# Nanobody mutations against ENPP4

The target was human ENPP4 (UniProt Q9Y6X5): LPPKLLLVSFDGFRADYLKNYEFPHLQNFIKEGVLVEHVKNVFITKTFPNHYSIVTGLYEESHGIVANSMYDAVTKKHFSDSNDKDPFWWNEAVPIWVTNQLQENRSSAAAMWPGTDVPIHDTISSYFMNYNSSVSFEERLNNITMWLNNSNPPVTFATLYWEEPDASGHKYGPEDKENMSRVLKKIDDLIGDLVQRLKMLGLWENLNVIITSDHGMTQCSQDRLINLDSCIDHSYYTLIDLSPVAAILPKINRTEVYNKLKNCSPHMNVYLKEDIPNRFYYQHNDRIQPIILVADEGWTIVLNESSQKLGDHGYDNSLPSMHPFLAAHGPAFHKGYKHSTINIVDIYPMMCHILGLKPHPNNGTFGHTKCLLVDQWCI

The starting nanobody, numbered sequentially along its chain, was: QVQLVESGGGLVQPGGSLRLSCVASGFTFSALSYTAIGWFRQAPGKEREGLSDIYGRSASYTSYSDSVKGRFTISRDNAKNTVYLQMNSLKPEDTAVYYCAAGEYVVGSDEWTYDYWGQGTQVTVSS

The predicted pose of the binder on its target:
């Protein structure tokens, strides 16, 4: 039988939550498997781009999901919550569930992972859920386990997505120990439920499970606002995305817009597209706007005086607060092994190896993750 | 249509207690993971202040502002589709119009937005 893999994301799970809070169920999972303490994600450190980077192995400029809000100047299309289902946005790459679905005698399943309810290259997983944040973790888990256990052709690759601790992180901020402790305890209980359900169904011993996240979270404050309206009139540009990375489409000469913005705040970097630092790998896509503004950690770009957020992400991907973790368990993985750091794009070639899939061209390095795997010589 | 109706306000002496209710119609709390009911207040000449909120299918997630923590308790009865604010040890500075509001978390925008508001109920704390 082909190897099976379940990929789980808890959105916004900052890597150092593992050190600062108690996770008895996740710690047992790690003890019998592997931990990567920090995953260096892709810039910008937002949900849709990083989830797609996990499953494509590509930087955002290469897979085309460059932010949670986008504009494509060639087609005049806008990407947002209400129209993220258009295959146009997703077709610049081939995610692993498409490659897996196209294999003879295999299928894919998905419970809410970003992009999985969209037919990409005219292909959608045989089993999927339309995105609906009101669907409980238990229902998502019930569907995934049913599909893993009872499908023909068999489901060999499955994804599961949960919105916490991201939702709570935005609401309370990561420094709110009381509220974040309750949220993270609940997530640990859900991990316990996941493991127990897999054991009860006889799946646990032969299923590879990866638990990871897309990004972390940093504390915001009403004392750390950058008021864009104080620097530039709205009539000079179209705002594609606001904070913490603003995407600016000039309505007048780009240099004039840049000059109005460049001294707006000492807590914000203003980049012409060609001047975006090379280490971001965030330049070579038409959906990246001619000017971007990158706020310093914990600073919020606003159009007015206030912000509702107490926590945010999207900042520079070198910041430890933006990094998630990765834990894994199953027949492909060592037991009790810890690794310090990988790049988020490295997850894709590792998953392809576990599933026996030929990876598409990508930015990951298999060698970075081979020490996690029992079938590899680790040097 | 989503509607929120507050009740339970009134006049109370300092040190006293009131219990506010917020009855929701047009949706069911137990069916929704990321719909919150929050309590807010606004005193004359002041900005609206967030006090407490509750969300989760099992009402698992609650929060309180520092100004009311330890004195106010939020709770939810899923069978009655009702959120309560138990207000104890009331002070004259708690005098305000109290509102409940319903909000949702939207993944793509990374924001909680409170789009539905009740009409408010007056709470007056004086001798």
């Amino acid at each position: 039988l082909p190897p099976k893999l379940l990929l789980v994301s808890f959105d916004g799970f900052r890597a150092d939550y593992l050190k600062n809070y108690e996770f008895p169920h996740l710690q047992n999972f790690i003890k019998e498997g592997v931990l990567v303490e920090h995953v260096k994600n892709v810039f910008i450190t937002k949900t849709f781009p990083n989830h797609y980077s996990i499953v494509t192995g590509l930087y955002e400029e290469s897979h085309g999901i460059v932010a949670n809000s986008m504009y494509d100047a060639v087609t005049k299309k806008h990407f947002s919550d209400s129209n993220d289902k258009d295959p146009f946005w997703w077709n610049e790459a081939v995610p692993i569930w498409v490659t897996n679905q196209l294999q003879e005698n295999r299928s894919s399943a998905a419970a809410m992972w970003p992009g999985t309810d969209v037919p990409i290259h005219d292909t959608i997983s045989s089993y999927f859920m339309n995105y609906n944040s009101s669907v409980s973790f238990e229902e998502r888990l019930n569907n995934i386990t049913m599909w893993l256990n009872n499908s023909n052709p068999p489901v060999t690759f499955a994804t599961l997505y949960w919105e916490e601790p991201d939702a709570s992180g935005h609401k309370y901020g990561p420094e709110d120990k009381e509220n974040m402790s309750r949220v993270l305890k609940k997530i640990d209980d859900l991990i316990g439920d996941l493991v127990q359900r897999l054991k009860m169904l006889g799946l646990w011993e032969n299923l590879n499970v990866i638990i990871t996240s897309d990004h972390g979270m940093t504390q915001c404050s009403q004392d750390r606002l950058i008021n864009l309206d104080s620097c530039i009139d709205h009539s000079y540009y179209t705002l594609i995305d606001l904070s913490p990375v603003a995407a600016i489409l000039p309505k007048i000469n780009r240099t004039e817009v840049y000059n109005k913005l460049k001294n707006c705040s000492p807590h914000m970097n203003v980049y012409l597209k060609e001047d975006i630092p090379n280490r971001f790998y965030y330049q070579h896509n038409d959906r990246i706007q001619p000017i971007i503004l990158v706020a310093d950690e914990g600073w919020t770009i606003v159009l007015n005086e206030s912000s509702q957020k107490l926590g945010d992400h999207g900042y520079d991907n070198s910041l430890p607060s933006m990094h998630p973790f990765l834990a894994a368990h199953g027949p492909a993985f060592h037991k009790g092994y810890k690794h310090s750091t990988i790049n988020i794009v490295d997850i894709y070639p590792m998953m392809c190896h576990i599933l026996g899939l030929k990876p598409h061209p990508n930015n990951g390095t298999f060698g970075h993750t081979k020490c996690l795997l029992v079938d590899q010589w680790c040097i | 249509q989503v509607q929120l109706v507050e009740s339970g306000g009134g006049l109370v002496q300092p040190g006293g207690s009131l219990r506010l209710s917020c009855v929701a119609s047009g949706f069911t709390f137990s069916a929704l993971s990321y719909t919150a009911i929050g309590w807010f207040r606004q005193a004359p000449g002041k900005e609206r202040e967030g006090l407490s909120d509750i969300y989760g299918r099992s009402a698992s997630y609650t929060s309180y502002s520092d100004s009311v923590k330890g004195r106010f308790t939020i709770s939810r009865d899923n069978a009655k589709n009702t959120v309560y604010l138990q207000m104890n040890s009331l002070k004259p500075e708690d005098t305000a119009v109290y509102y409940c509001a319903a909000g949702e978390y939207v993944v793509g925008s990374d924001e909680w937005t409170y789009d539905y508001w009740g009409q408010g109920t007056q709470v007056t704390v004086s001798s």

All structures and binding outcomes here were computed predictions, not experimental measurements.

## Tyrosine 34 to asparagine

In the starting design, Tyr34 of CDR1 lay against target Ser133, Glu163, Glu164 and Ala167 and hydrogen-bonded to Glu163. Mutating it to asparagine was a large loss for predicted binding. The nanobody could no longer be placed reliably, perhaps because a small amide could not cover the same surface as a ring.

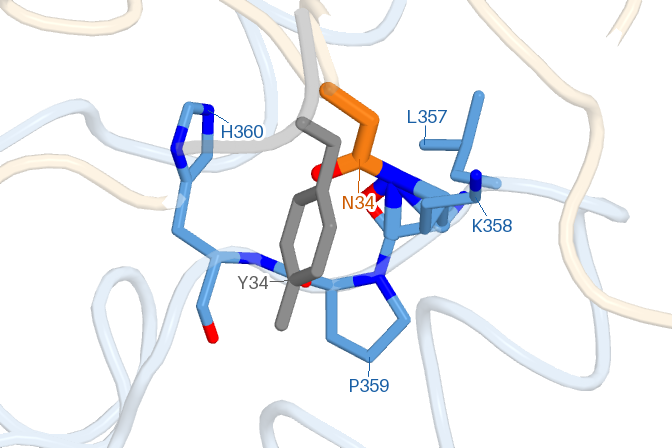
Tyrosine 34 (gray) to asparagine (orange), with the old binder overlaid on the new pose and target Leu357, Lys358, Pro359 and His360 in blue. These views use one predicted model apiece and draw its polar contacts as dashes; a bond that most other predictions lack is treated as absent in the text.

## Tyrosine 61 to glutamine

Tyr61 of CDR2 rested on Val183 and Lys186 in a target helix. Glutamine made predicted binding weaker than in the starting design. It hydrogen-bonded to target Tyr172 instead, which probably did not repay the lost nonpolar packing.

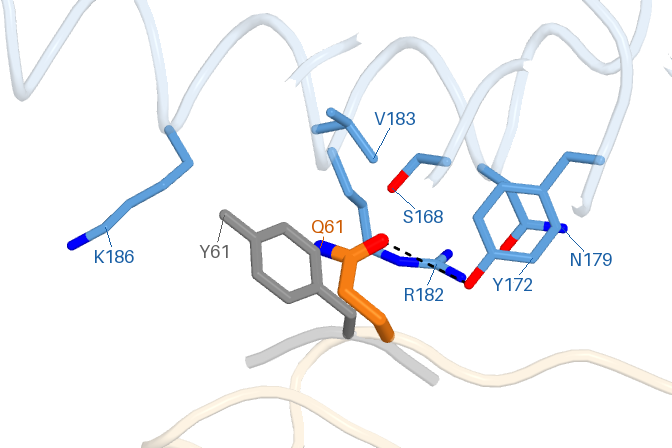
Tyrosine 61 to glutamine, with target Tyr172, Arg182, Val183 and Lys186.

## Alanine 31 to threonine

Ala31 of CDR1 only grazed target Ser134. The threonine design was a comparable predicted hit to the start and was not kept. Thr31 was just as peripheral, so its extra atoms seemed to add little.

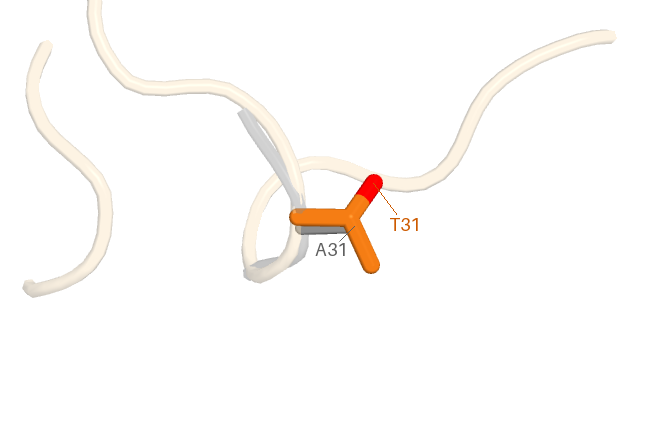
Alanine 31 to threonine, with no target residue near enough to draw.

## Tyrosine 34 to phenylalanine

This mutation removed the hydroxyl from Tyr34, the nanobody's hydrogen-bond partner for target Glu163. The predicted consequence for complex formation was a gain, making this the best design so far. Phe34 lost the hydrogen bond but kept the packing and added target Trp162. The ring apparently mattered more than the hydroxyl, which may have been costly to bury.

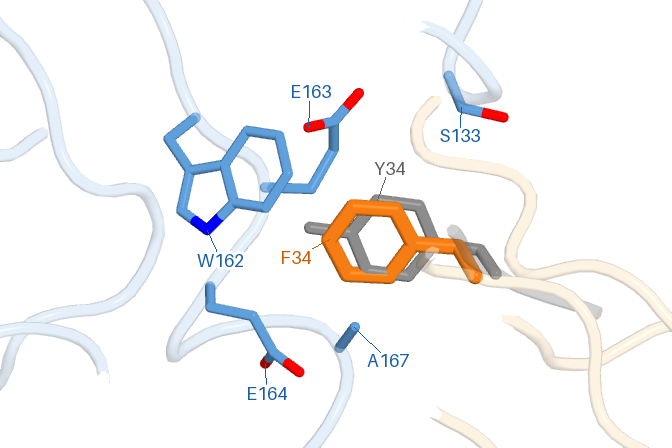
Tyrosine 34 to phenylalanine, with target Ser133, Trp162, Glu163, Glu164 and Ala167.

## Glutamate 104 to methionine

Glu104 of CDR3 had no lasting contact with the target. Methionine was predicted to be strongly affinity-reducing relative to the Phe34 design. No dependable binding pose emerged, and direct contacts did not explain why. Glutamate may have supported the loop's shape.

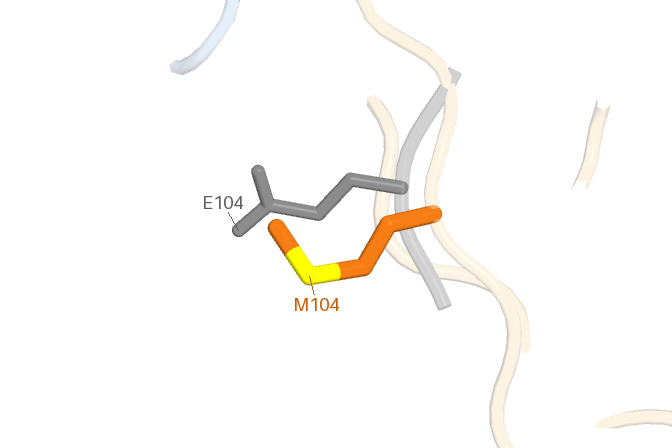
Glutamate 104 to methionine, with no target residue within drawing range.

## Tyrosine 55 to histidine

Tyr55 of CDR2 hydrogen-bonded to target Glu164 and Ser168 and leaned on Lys171. Histidine was highly unfavorable for predicted binding. The complex became uncertain, possibly because the shorter side chain could not reach the same partners.

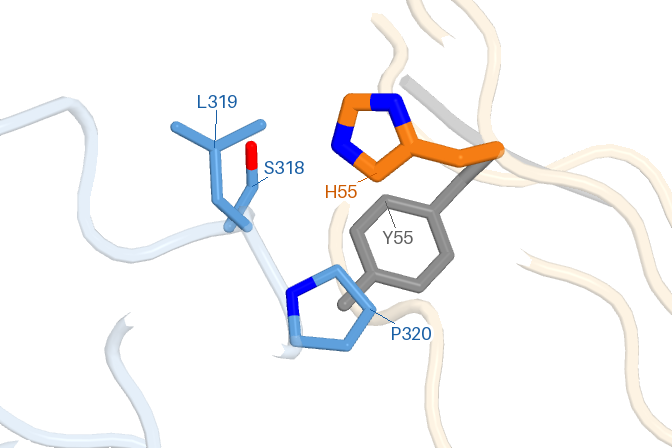
Tyrosine 55 to histidine, with the old binder overlaid on the new pose near target Ser318, Leu319 and Pro320.

## Serine 60 to histidine

Ser60 of CDR2 made only glancing contact with target Arg182. Histidine was a large loss for modelled binding, so the Phe34 design remained the best so far. The new pose was too uncertain to interpret, though the loop may have lacked room for a ring.

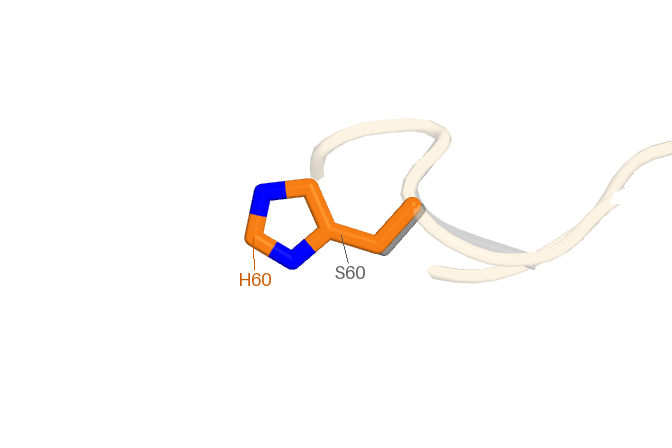
Serine 60 to histidine, with the old binder overlaid on the new pose and no target residue close enough to draw.

## Alanine 59 to tyrosine

Ala59 of CDR2 did not consistently touch the target. Tyrosine left predicted binding about the same and was not kept. Its ring met target Arg182, while nanobody Val107 lost contact with target Tyr131, so small gains and losses may have cancelled.

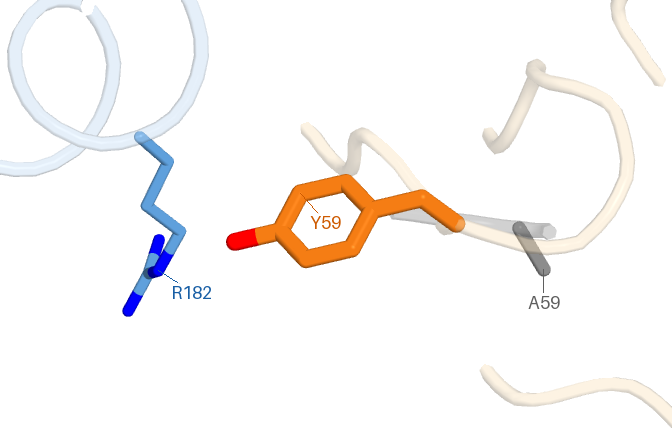
Alanine 59 to tyrosine, with the old binder overlaid on the new pose beside target Arg182.

## Alanine 59 to glutamate

The same unengaged Ala59 was next mutated to glutamate. This was a stronger predicted hit than the Phe34 design and became the best design so far. Glu59 lay against target Lys186, and nanobody Val106 gained contact with target Asp81. A negative charge plausibly suited this basic stretch of helix, although no salt bridge was seen.

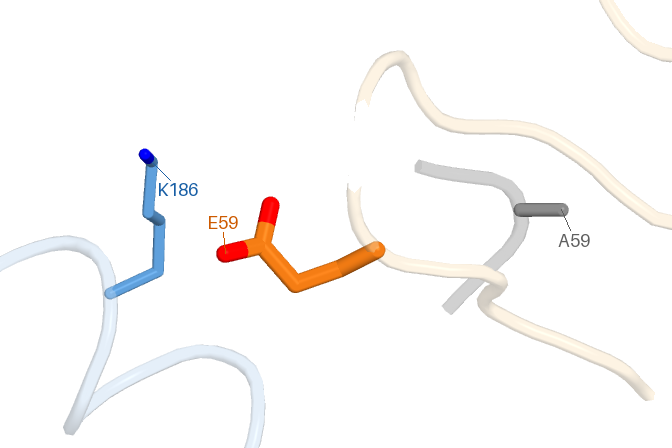
Alanine 59 to glutamate, with the old binder overlaid on the new pose beside target Lys186.

## Serine 33 to asparagine and phenylalanine 34 to isoleucine

In CDR1, Ser33 and Phe34 both touched target Trp162, and Phe34 also covered target Ser133, Glu163, Glu164 and Ala167. With asparagine and isoleucine in their places, the computed consequence for complex formation was a large loss.

Asn33 hydrogen-bonded to the target backbone at Ser134 and Val135, but Ile34 retained only target Ser133. Losing the flat ring was a plausible cause, though the two mutations were not separated.

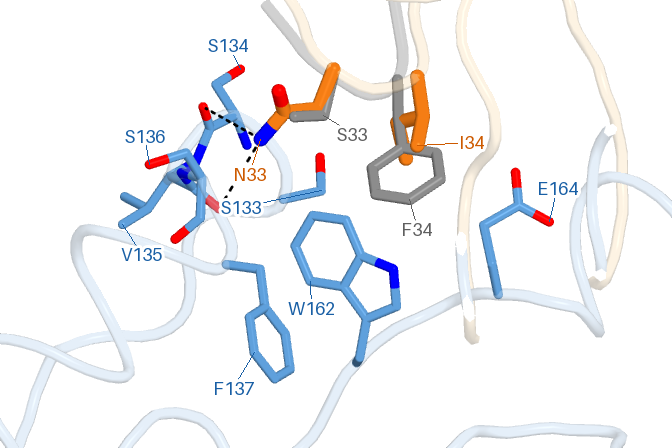
Serine 33 to asparagine and phenylalanine 34 to isoleucine, with target Ser133 through Phe137, Trp162 and Glu164.

## Leucine 32 to serine and serine 33 to aspartate

Leu32 of CDR1 brushed target Ser134, while its neighbor Ser33 sat against target Trp162. Serine and aspartate together were predicted to be affinity-enhancing, and joined Phe34 and Glu59 in the best design so far.

Ser32 settled against target Ser134, and Asp33 kept the Trp162 contact. Nanobody Arg57 gained a hydrogen bond to the Ser134 backbone, while Tyr55 lost its bond to target Glu164. CDR1 may have fitted more closely, but neither mutation could be credited alone.

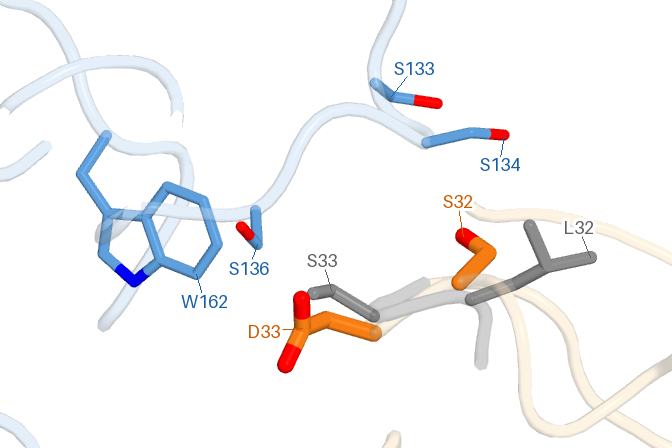
Leucine 32 to serine and serine 33 to aspartate, with target Ser133, Ser134, Ser136 and Trp162.

## Arginine 57 to threonine

Arg57 of CDR2 hydrogen-bonded to the backbone of target Ser134 and touched Ser136. Threonine was roughly neutral for predicted binding and was not kept. It made no persistent target contact, suggesting that the arginine's interactions had contributed little overall.

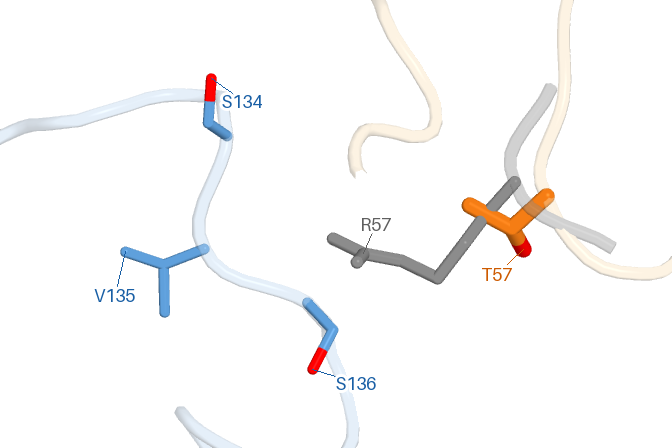
Arginine 57 to threonine, with target Ser134, Val135 and Ser136.

## Serine 32 to tyrosine and glycine 108 to threonine

Ser32 of CDR1 touched target Ser134, and the backbone of Gly108 in CDR3 hydrogen-bonded to target Asn68. Introducing tyrosine and threonine was about binding-neutral in the prediction, and neither was carried forward.

Tyr32 still met target Ser134. Thr108 traded the Asn68 bond for one to target Asp81 and contact with Phe48, while nanobody Val106 and Val107 lost some packing. These exchanges may have balanced out.

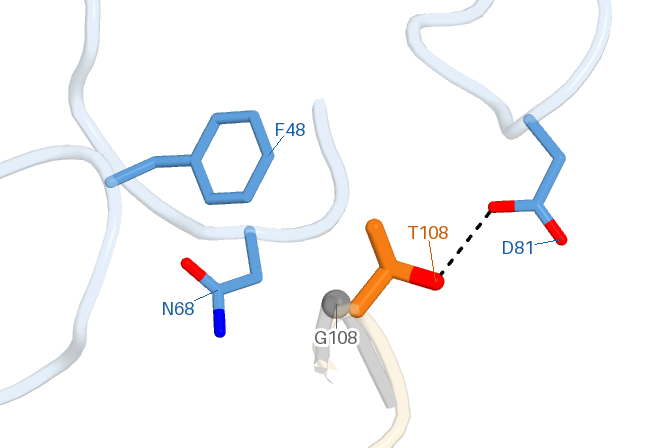
Glycine 108 to threonine, with target Phe48, Asn68 and Asp81.

## Phenylalanine 34 to histidine

Phe34 of CDR1 spanned target Ser133, Trp162, Glu163, Glu164 and Ala167. Histidine made expected binding little different from the best design so far and was not kept. His34 stayed against target Trp162 and Glu163 and hydrogen-bonded to the Ser133 backbone, consistent with a site that accepted even a polar aromatic ring.

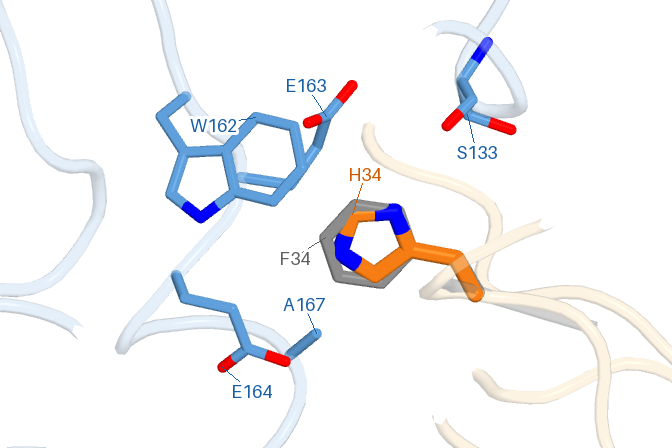
Phenylalanine 34 to histidine, with target Ser133, Trp162, Glu163, Glu164 and Ala167.

## The best design and what the predictions favored

The best design overall combined leucine 32 to serine, serine 33 to aspartate, tyrosine 34 to phenylalanine and alanine 59 to glutamate. Its predicted binding was far better than the start's, and its interface was modelled with confidence.

Its sequence was: QVQLVESGGGLVQPGGSLRLSCVASGFTFSASDFTAIGWFRQAPGKEREGLSDIYGRSESYTSYSDSVKGRFTISRDNAKNTVYLQMNSLKPEDTAVYYCAAGEYVVGSDEWTYDYWGQGTQVTVSS

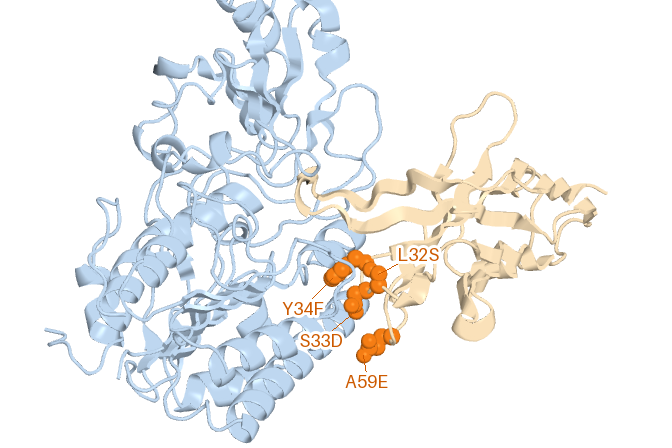
The final complex, with the target pale blue, the nanobody pale orange and side chains that differ from the start as orange spheres.

The predictions favored an aromatic ring at nanobody position 34, against target Trp162 and Glu163. Phenylalanine outranked tyrosine, and histidine did about as well as phenylalanine. In CDR2, they favored Tyr55 beside target Ser168 and Lys171, Tyr61 on target Val183, and glutamate at 59, although its contact with target Lys186 did not persist in the final model. Nanobody Ser32 and Asp33 were favored as a pair.

The final interface also used nanobody residues that were never varied. Asp53 and Asp110 formed salt bridges with target Lys171 and Lys46, respectively, while Tyr105 and Trp112 lay on the target helix around Ala167.

The mutations tried at nanobody positions 31, 57 and 108 (the last alongside Tyr32) were tolerated without benefit. The predictions argued against giving up the rings at 34 and 61 or putting histidine at 55. They also disfavored histidine at 60 and methionine at 104, even though the original residues there had made little or no target contact when replaced.